The target is TxnU1 from Streptomyces: MPPAAAKESPPRGLPSPVGTWTARVRRPGGDSAGSFCFTAYGHALLTVGGVGAGRWSSLGPGDFLFRITEPLLDDRGACVGWVDIEQLASQRGGSFTSRGTSRVYDADGRLTRAVPVEIHATRVGS

The starting antibody Fv, numbered sequentially along each chain: VH: QVQLQESGPGLVKPSQTLSLTCSFSGFSLSSRIQIVGWIRQPSGKGLEWLAHIKYDDDKKYNPSLKSRLTISKDTSKNQVSLKITSVTAADTAVYFCAHQNYVNPDFNYWGQGTLVTVSS VL: DIQMTQSTSSLSASVGDRVTITCRASQSIEKSLNWYQQKPGKAVKLLIYYASNLVSGVPSRFSGSGSGTDYTLTISSLQQEDFATYFCQQDFSLPYTFGQGTKLEIK

The predicted pose of the binder on its target:
């Protein structure tokens, strides 16, 4: 049935984005601080500069893609929209850089803003 | 339901500091999506963005006014303040505060504006 | 700084006309373009954001279009209440900048 085993490569052991990262997030409207966590199980988590969750995957040695959905909440905690974050990243030692686009949607799913974003991150505890 | 109201001195002498206050209702700067900015309009001229402030005290300024601008907030009073030092006749304008919602349209709600005249 | 140019400072039209107001940026702003209406004695009103998104409650006769450096605001059938000055504004990069305005006069 599925030709699964022959098409899969072993996960790259080195380098790996798994761990916690502090980041400088660059946008045309200014820079901000961020923090990200990537798990060995493919989770991508935004923990500082917003709160969000999604997935990451390897694109080859040192290269990875991550996608995160960040809900946007009003003062009462109601969801009034979200941000879709998509980043192509290159890791080098204890740092990575990434580029991509963040897309802002209102609660009705209307695209309200698209922002180019560059991230420069350093591994926590390196 | 969002409302903003500017208050200011009306008349200021050259070289003095212009102080403006924006009082608002219908939102709070405790939420990360809410932003308050200042825009001015000299008589017969276009609009000029001056500064904005966010919930986490992140502040951005128009570099054309350099270090003359100071924006601050008092979240508990729903107020944002702007100071402009060393004023000249070029600072004579109607001053607006405006609300931005990061999710929805930029500068969606504006105050009515307050005229400030710099004159000796 | 990104300069925003509205080449027409004043435009005359009749009720019922189709009106187009143009705005040009000195560099690409990737649809980060807003349109405002200003009337004497009234608060400034946002009409269009992200080049083409109509603000809720704004009449459907208003529309926006454009990309890159060239943007337009269109009023498909001009009404008496549309007499105002219209400003474009970019929010692509700081400082945010406005066009000088186009005053729409109804004949």
């Amino acid at each position: 049935m599925p030709p699964a085993a022959a098409k899969e490569s072993p996960p790259r052991g080195l380098p790996s984005p798994v761990g916690t990262w502090t980041a400088r997030v660059r946008r045309p409207g200014g820079d901000s601080a961020g923090s990200f966590c990537f798990t060995a199980y493919g989770h991508a988590l935004l923990t500082v500069g917003g709160v969000g969750a999604g997935r990451w995957s390897s694109l080859g040695p040192g290269d990875f893609l991550f996608r995160i959905t960040e809900p946007l909440l009003d003062d009462r905690g109601a969801c009034v929209g979200w941000v879709d974050i998509e980043q192509l990243a290159s890791q080098r030692g204890g740092s990575f850089t990434s580029r991509g686009t963040s897309r802002v949607y209102d609660a009705d799913g209307r695209l309200t803003r698209a922002v180019p974003v560059e991230i420069h991150a350093t591994r926590v505890g390196s | 339901q969002v409302q903003l109201q500017e208050s200011g001195p009306g008349l200021v002498k050259p070289s003095q500091t212009l102080s403006l206050t924006c009082s608002f209702s219908g939102f709070s700067l405790s939420s990360r999506i809410q932003i308050v900015g200042w825009i001015r309009q000299p008589s017969g001229k276009g609009l000029e963005w001056l500064a904005h402030i966010k919930y986490d005290d992140d502040k951005k300024y128009n570099p054309s006014l350099k270090s003359r601008l100071t924006i601050s907030k008092d979240t508990s009073k729903n107020q944002v303040s702007l100071k402009i030092t060393s004023v000249t006749a070029a600072d004579t304008a109607v001053y607006f505060c405006a609300h931005q919602n990061y999710v929805n349209p930029d500068f969606n709600y504006w105050g009515q504006g307050t005229l400030v005249t710099v004159s000796s | 700084d990104i300069q925003m140019t509205q080449s027409t400072s004043s435009l005359s039209a009749s009720v019922g006309d189709r009106v187009t107001i143009t705005c040009r940026a000195s560099q690409s702003i990737e649809k980060s373009l807003n349109w405002y209406q200003q009337k004497p004695g009234k608060a400034v009103k946002l009409l269009i954001y992200y080049a083409s998104n109509l603000v809720s409650g704004v009449p459907s006769r208003f529309s926006g279009s454009g990309s890159g450096t060239d943007y337009t605001l269109t009023i498909s059938s001009l009404q008496q209440e549309d007499f105002a000055t219209y400003f474009c504004q970019q929010d692509f990069s700081l400082p945010y900048t406005f066009g000088q305005g186009t005053k729409l006069e109804i004949k």

Every structure and binding outcome here is a prediction from a modeled interface, not a measurement.

## Trial 1: VH K59T/K60Y/D106E

VH K60 in CDR-H2 grazes target G29 and G30, while VH K59 and D106 make no lasting contact. Carrying K59T/K60Y/D106E, the Fv is probably a much weaker binder than the starting design, which remains the baseline (the best so far). No reliable pose emerges, and the sparse original contacts don't explain the drop.

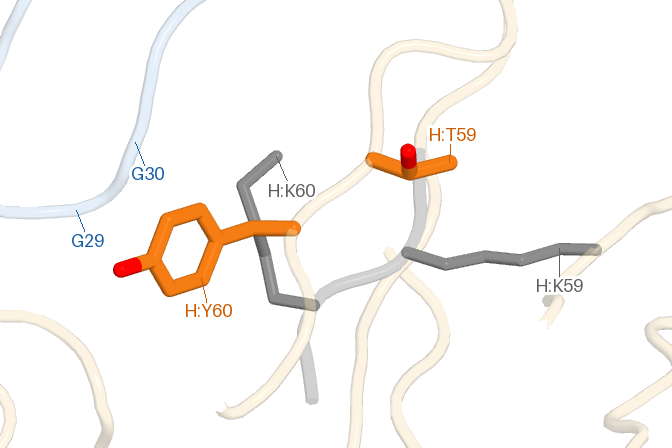
VH K59T/K60Y near target G29 and G30, with old side chains gray, new ones orange and target residues blue. The close-ups each come from a single predicted structure, whose polar contacts are dashed; the text follows the consensus of the predictions, so the two can differ.

## Trial 2: VH R32S, VL D91Y/L94Y

VH R32 forms a salt bridge with target E70 and hydrogen-bonds to the target G49 backbone. VL D91 brushes target R113, and VL L94 rests on target G29. The variant is predicted to bind worse. Its placement is uncertain; losing the salt bridge may contribute, but no substitution is isolated.

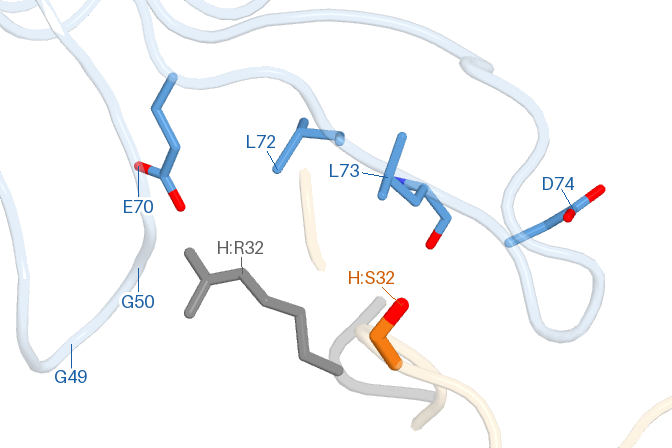
VH R32S overlaid on the baseline pose, near target G49 and E70.

## Trial 3: VH S31H

VH S31 in CDR-H1 sits against target D75 and hydrogen-bonds to it. S31H weakens predicted binding. The pose is unresolved, but in this version of the loop, histidine may fail to reproduce the small serine's bonding geometry.

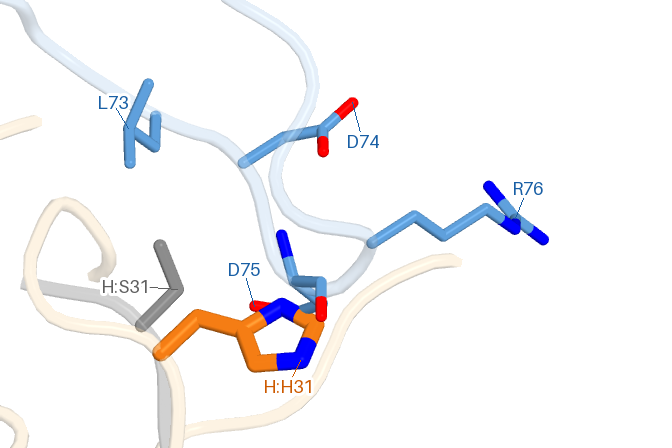
VH S31H overlaid on the baseline pose, near target D74, D75 and R76.

## Trial 4: VH R32L/V103I/N104D

VH R32 pairs with target E70. VH V103 contacts target L72, V80 and D106, with a backbone hydrogen bond to target T112, and VH N104 skims target D106. With R32L/V103I/N104D, the Fv is probably a far weaker binder. There is no dependable pose, though a lost salt bridge and repulsion between aspartates are plausible costs.

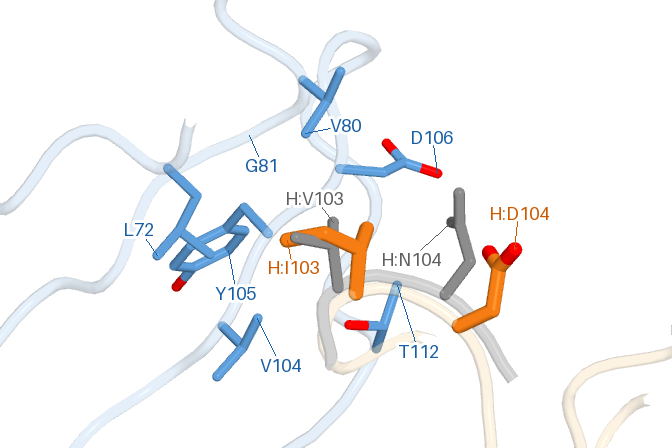
VH V103I/N104D near target L72, V80, D106 and T112.

## Trial 5: VH Y102L

VH Y102 in CDR-H3 lies against target L72, V104 and R113. The Y102L variant is expected to bind worse. Its contacts are uncertain, but leucine probably cannot cover these strand residues as a broad, flat ring does.

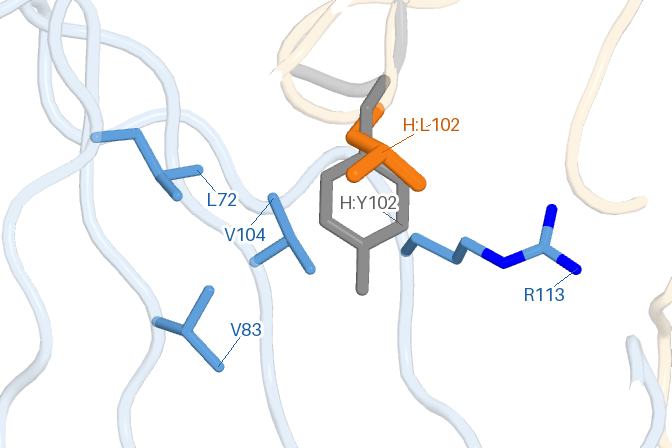
VH Y102L near target L72, V104 and R113.

## Trial 6: VL F92S

VL F92 in CDR-L3 only grazes the target loop at P28 and G29. F92S sharply weakens predicted binding and leaves no clear pose. Such light contact doesn't explain the loss, so the ring may help shape the binder's own loop.

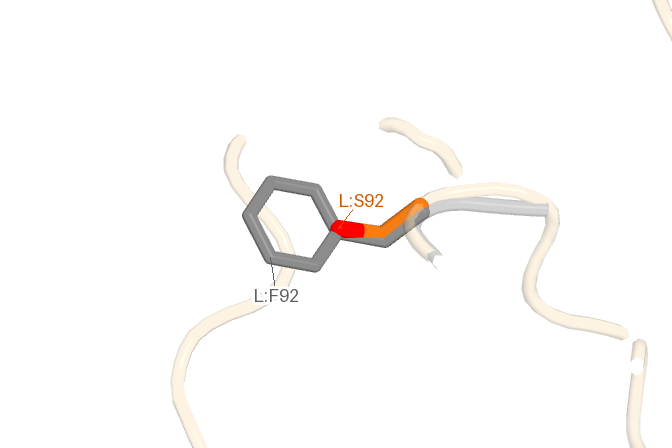
VL F92S overlaid on the baseline pose, with no target residue close enough to draw.

## Trial 7: VH N104L

VH N104 in CDR-H3 makes marginal contact with target D106. Carrying N104L, the Fv is probably a weaker binder than the baseline. No trustworthy pose results, but a hydrophobic side chain may be poorly suited to a spot beside a carboxylate.

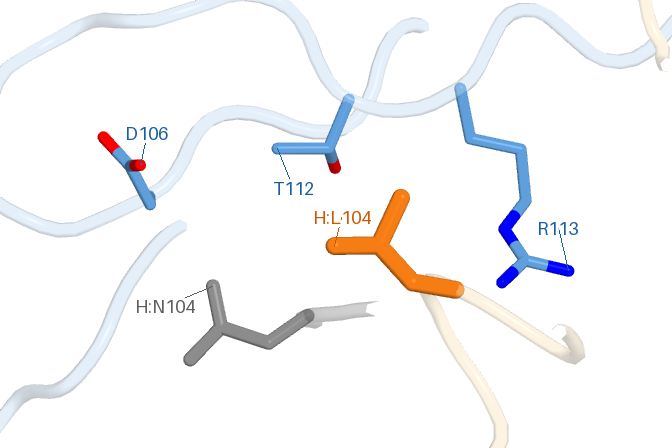
VH N104L overlaid on the baseline pose, near target D106, T112 and R113.

## Trial 8: VL E30W

VL E30 in CDR-L1 just reaches target P116. The E30W variant is predicted to bind better and becomes the baseline. Tryptophan lies across target V115 and P116, and VL D91 gains a backbone hydrogen bond to target R113. The indole likely suits this nonpolar stretch of strand better than glutamate, whose charge is costly to bury.

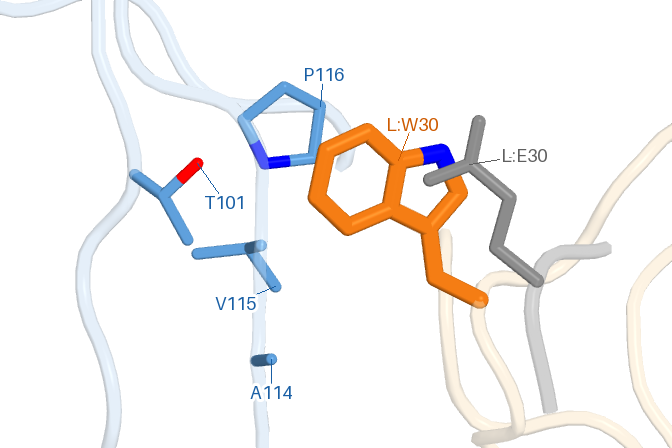
VL E30W near target T101, A114, V115 and P116.

## Trial 9: VH I33L, VL Y50S/D91N

VH I33 contacts target D74 and V80, and VL Y50 covers target L111 through R113. VL D91 now holds target R113 by a salt bridge as well as the backbone bond. Together, the substitutions greatly weaken modeled binding. Without a settled pose, the likeliest reading is that removing both a ring and a charge undermines the grip around target R113.

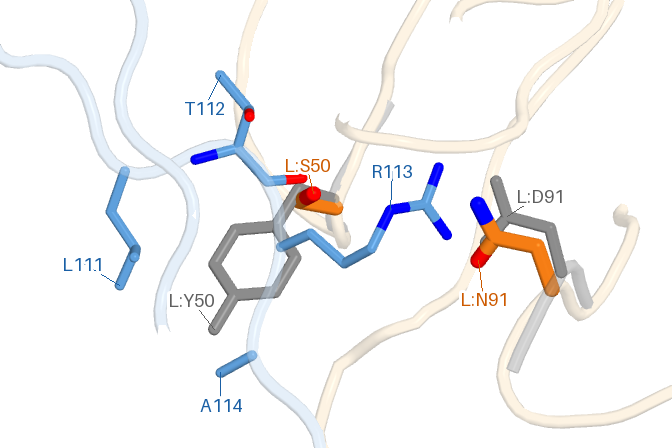
VL Y50S/D91N overlaid on the baseline pose, near target L111 through A114.

## Trial 10: VL D91K

Here VL D91, the CDR-L3 partner of target R113, changes alone. With D91K, the Fv is probably a much weaker binder. Lysine makes no stable target contact, and the charge reversal presumably turns attraction to the arginine into repulsion.

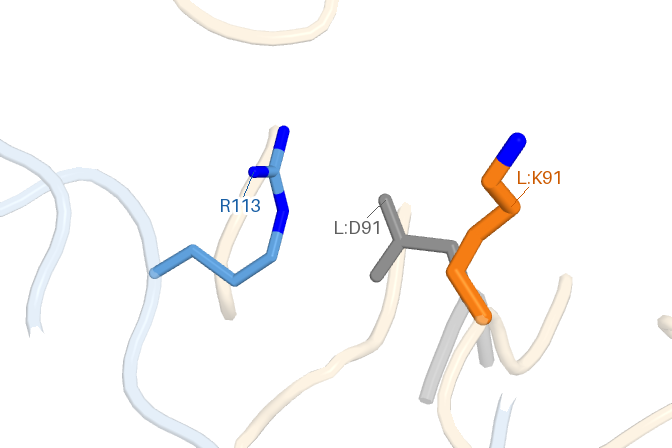
VL D91K near target R113.

## Trial 11: VH S30Y/D106H, VL N53D

VH S30 brushes target D75, and VH D106 brushes target R110. VL N53 leans on that arginine and hydrogen-bonds to the target L111 backbone. The variant is predicted to bind far worse and cannot be placed reliably. Aspartate lacks asparagine's hydrogen-bond donor, which could matter, but either VH substitution might also be responsible.

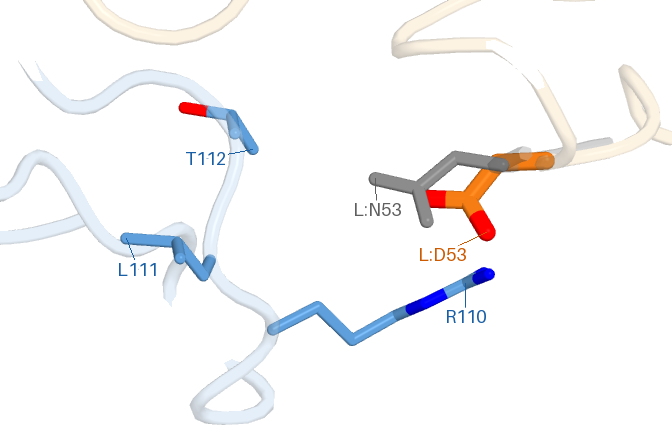
VL N53D near target R110, L111 and T112.

## Trial 12: VH Y102E, VL W30G/V55L

VH Y102 contacts target V104 and R113, VL W30 covers target V115 and P116, and VL V55 has no regular partner. These substitutions weaken predicted binding. The pose changes: VH E102 grazes target R99, VL L55 meets target R92, and VL G30 has no lasting contact. Removing both aromatic rings probably destabilizes the earlier arrangement.

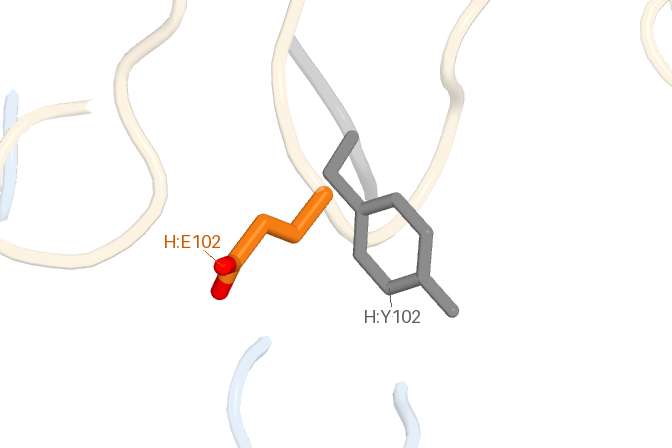
VH Y102E, with the baseline binder overlaid on the new pose and no target residue close enough to draw.

## Trial 13: VH I33F

VH I33 in CDR-H1 rests on target D74 and V80. Carrying I33F, the Fv is probably a stronger binder, and the substitution is kept. Phenylalanine contacts target L72, L73 and V80, likely covering this hydrophobic patch more fully. VH R32 gains hydrogen bonds to the target L73 backbone and, through its own backbone, to target D75, while VH S31 loses its close contact with that aspartate.

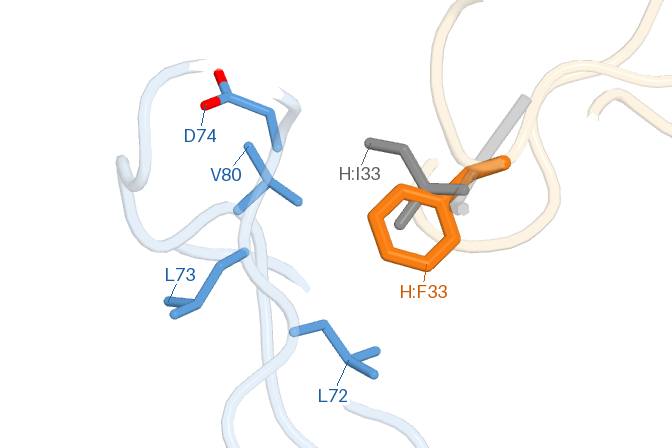
VH I33F near target L72, L73, D74 and V80.

## Trial 14: VH S31H/N104S/F107K

VH S31 now only skims target D75, VH N104 grazes target D106, and VH F107 has no persistent contact. The S31H/N104S/F107K variant is predicted to bind better and becomes the baseline. VH H31 settles against target D75, while VH S104 and K107 make no sustained contact. VH Y102 loses its contact with target V104, and VH V103 its backbone bond to target T112.

S31H alone was unfavorable in trial 3. It may fit now because VH I33F has rearranged the loop's contacts, or the other substitutions may supply the gain.

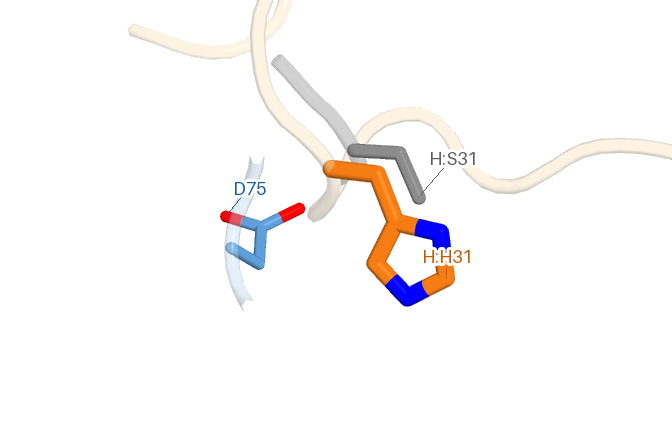
VH S31H near target D75.

## Trial 15: VL L54V

VL L54 in CDR-L2 lightly touches target R110. L54V leaves predicted binding essentially unchanged and is not kept. Valine makes the same glancing contact, suggesting that this side chain contributes little.

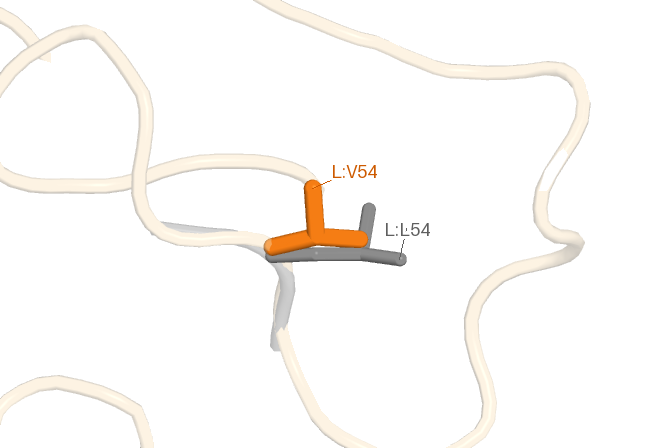
VL L54V, with no target residue close enough to draw.

## Trial 16: VL N53I

VL N53 contacts target R110 and hydrogen-bonds to the target L111 backbone. With N53I, the Fv probably binds about as well, so the baseline stays. Isoleucine still meets target R110 but loses the hydrogen bond, and VH P105 and VL Y49 no longer press against target T112. Nonpolar contact along the arginine may offset those losses.

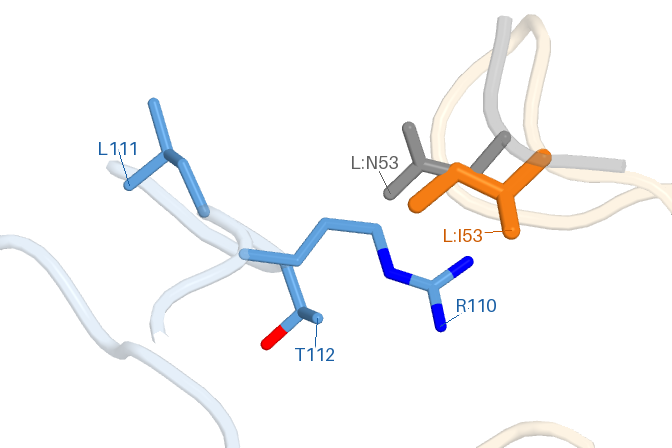
VL N53I near target R110, L111 and T112.

## Trial 17: VH Y102M/P105T, VL W30I

VH Y102 rests on target R113 and VH P105 on target T112, while VL W30 spans target T101 and A114 through P116. The variant is expected to bind worse. VH M102 has no stable contact, VH T105 only grazes target T112 and R113, and VL I30 keeps just target P116. VL N53 also loses its packing against target R110. Reduced coverage of the strand is the likely cause, though each substitution's share is unknown.

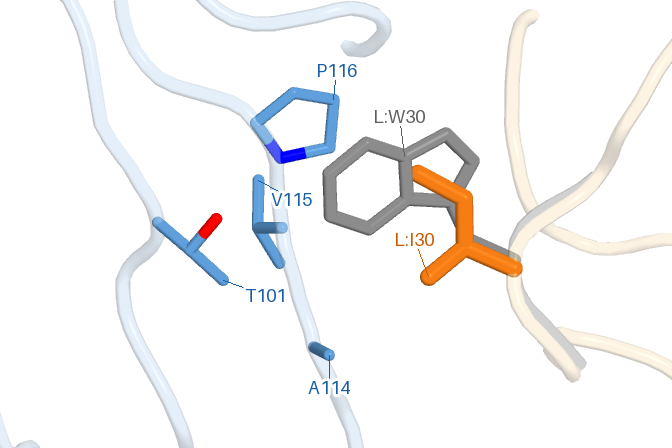
VL W30I near target T101, A114, V115 and P116.

## The final design and what the predictions favor

The best design comes from trial 14, carries VH S31H/I33F/N104S/F107K and VL E30W, and is predicted to bind far better than the start: VH: QVQLQESGPGLVKPSQTLSLTCSFSGFSLSHRFQIVGWIRQPSGKGLEWLAHIKYDDDKKYNPSLKSRLTISKDTSKNQVSLKITSVTAADTAVYFCAHQNYVSPDKNYWGQGTLVTVSS VL: DIQMTQSTSSLSASVGDRVTITCRASQSIWKSLNWYQQKPGKAVKLLIYYASNLVSGVPSRFSGSGSGTDYTLTISSLQQEDFATYFCQQDFSLPYTFGQGTKLEIK

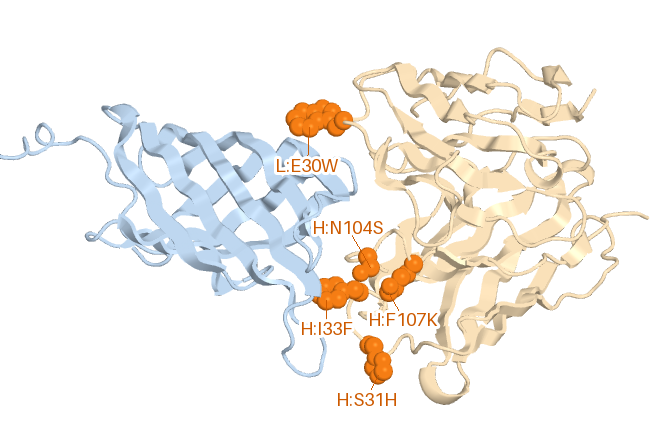
The final complex, with the target pale blue, the binder pale orange and side chains that differ from the start as orange spheres.

The predictions favor large aromatic side chains on two nonpolar patches: VL W30 over target V115 and P116, and VH F33 over target L72, L73 and V80. They also favor an acidic residue at VL 91 opposite target R113, and rings at VH Y102, against that arginine, and VL F92, which ends up against target P28 and P116. Single substitutions support each of these choices.

Other preferences rest on modeled contacts and combined substitutions. VL Y50 lays a ring along target L111 through R113, VH V103 adds a compact hydrophobic group at target L72 and V80, and VH H31 and R32 provide polar partners for target D75. VL 53 tolerates isoleucine, and VL 54 valine.

The predictions argue against a positive charge at VL 91, leucine at VH 104, and trading the interface's aromatic rings for smaller or aliphatic side chains. Histidine at VH 31 is disfavored alone in the starting loop, so it should be judged together with the substitutions around it.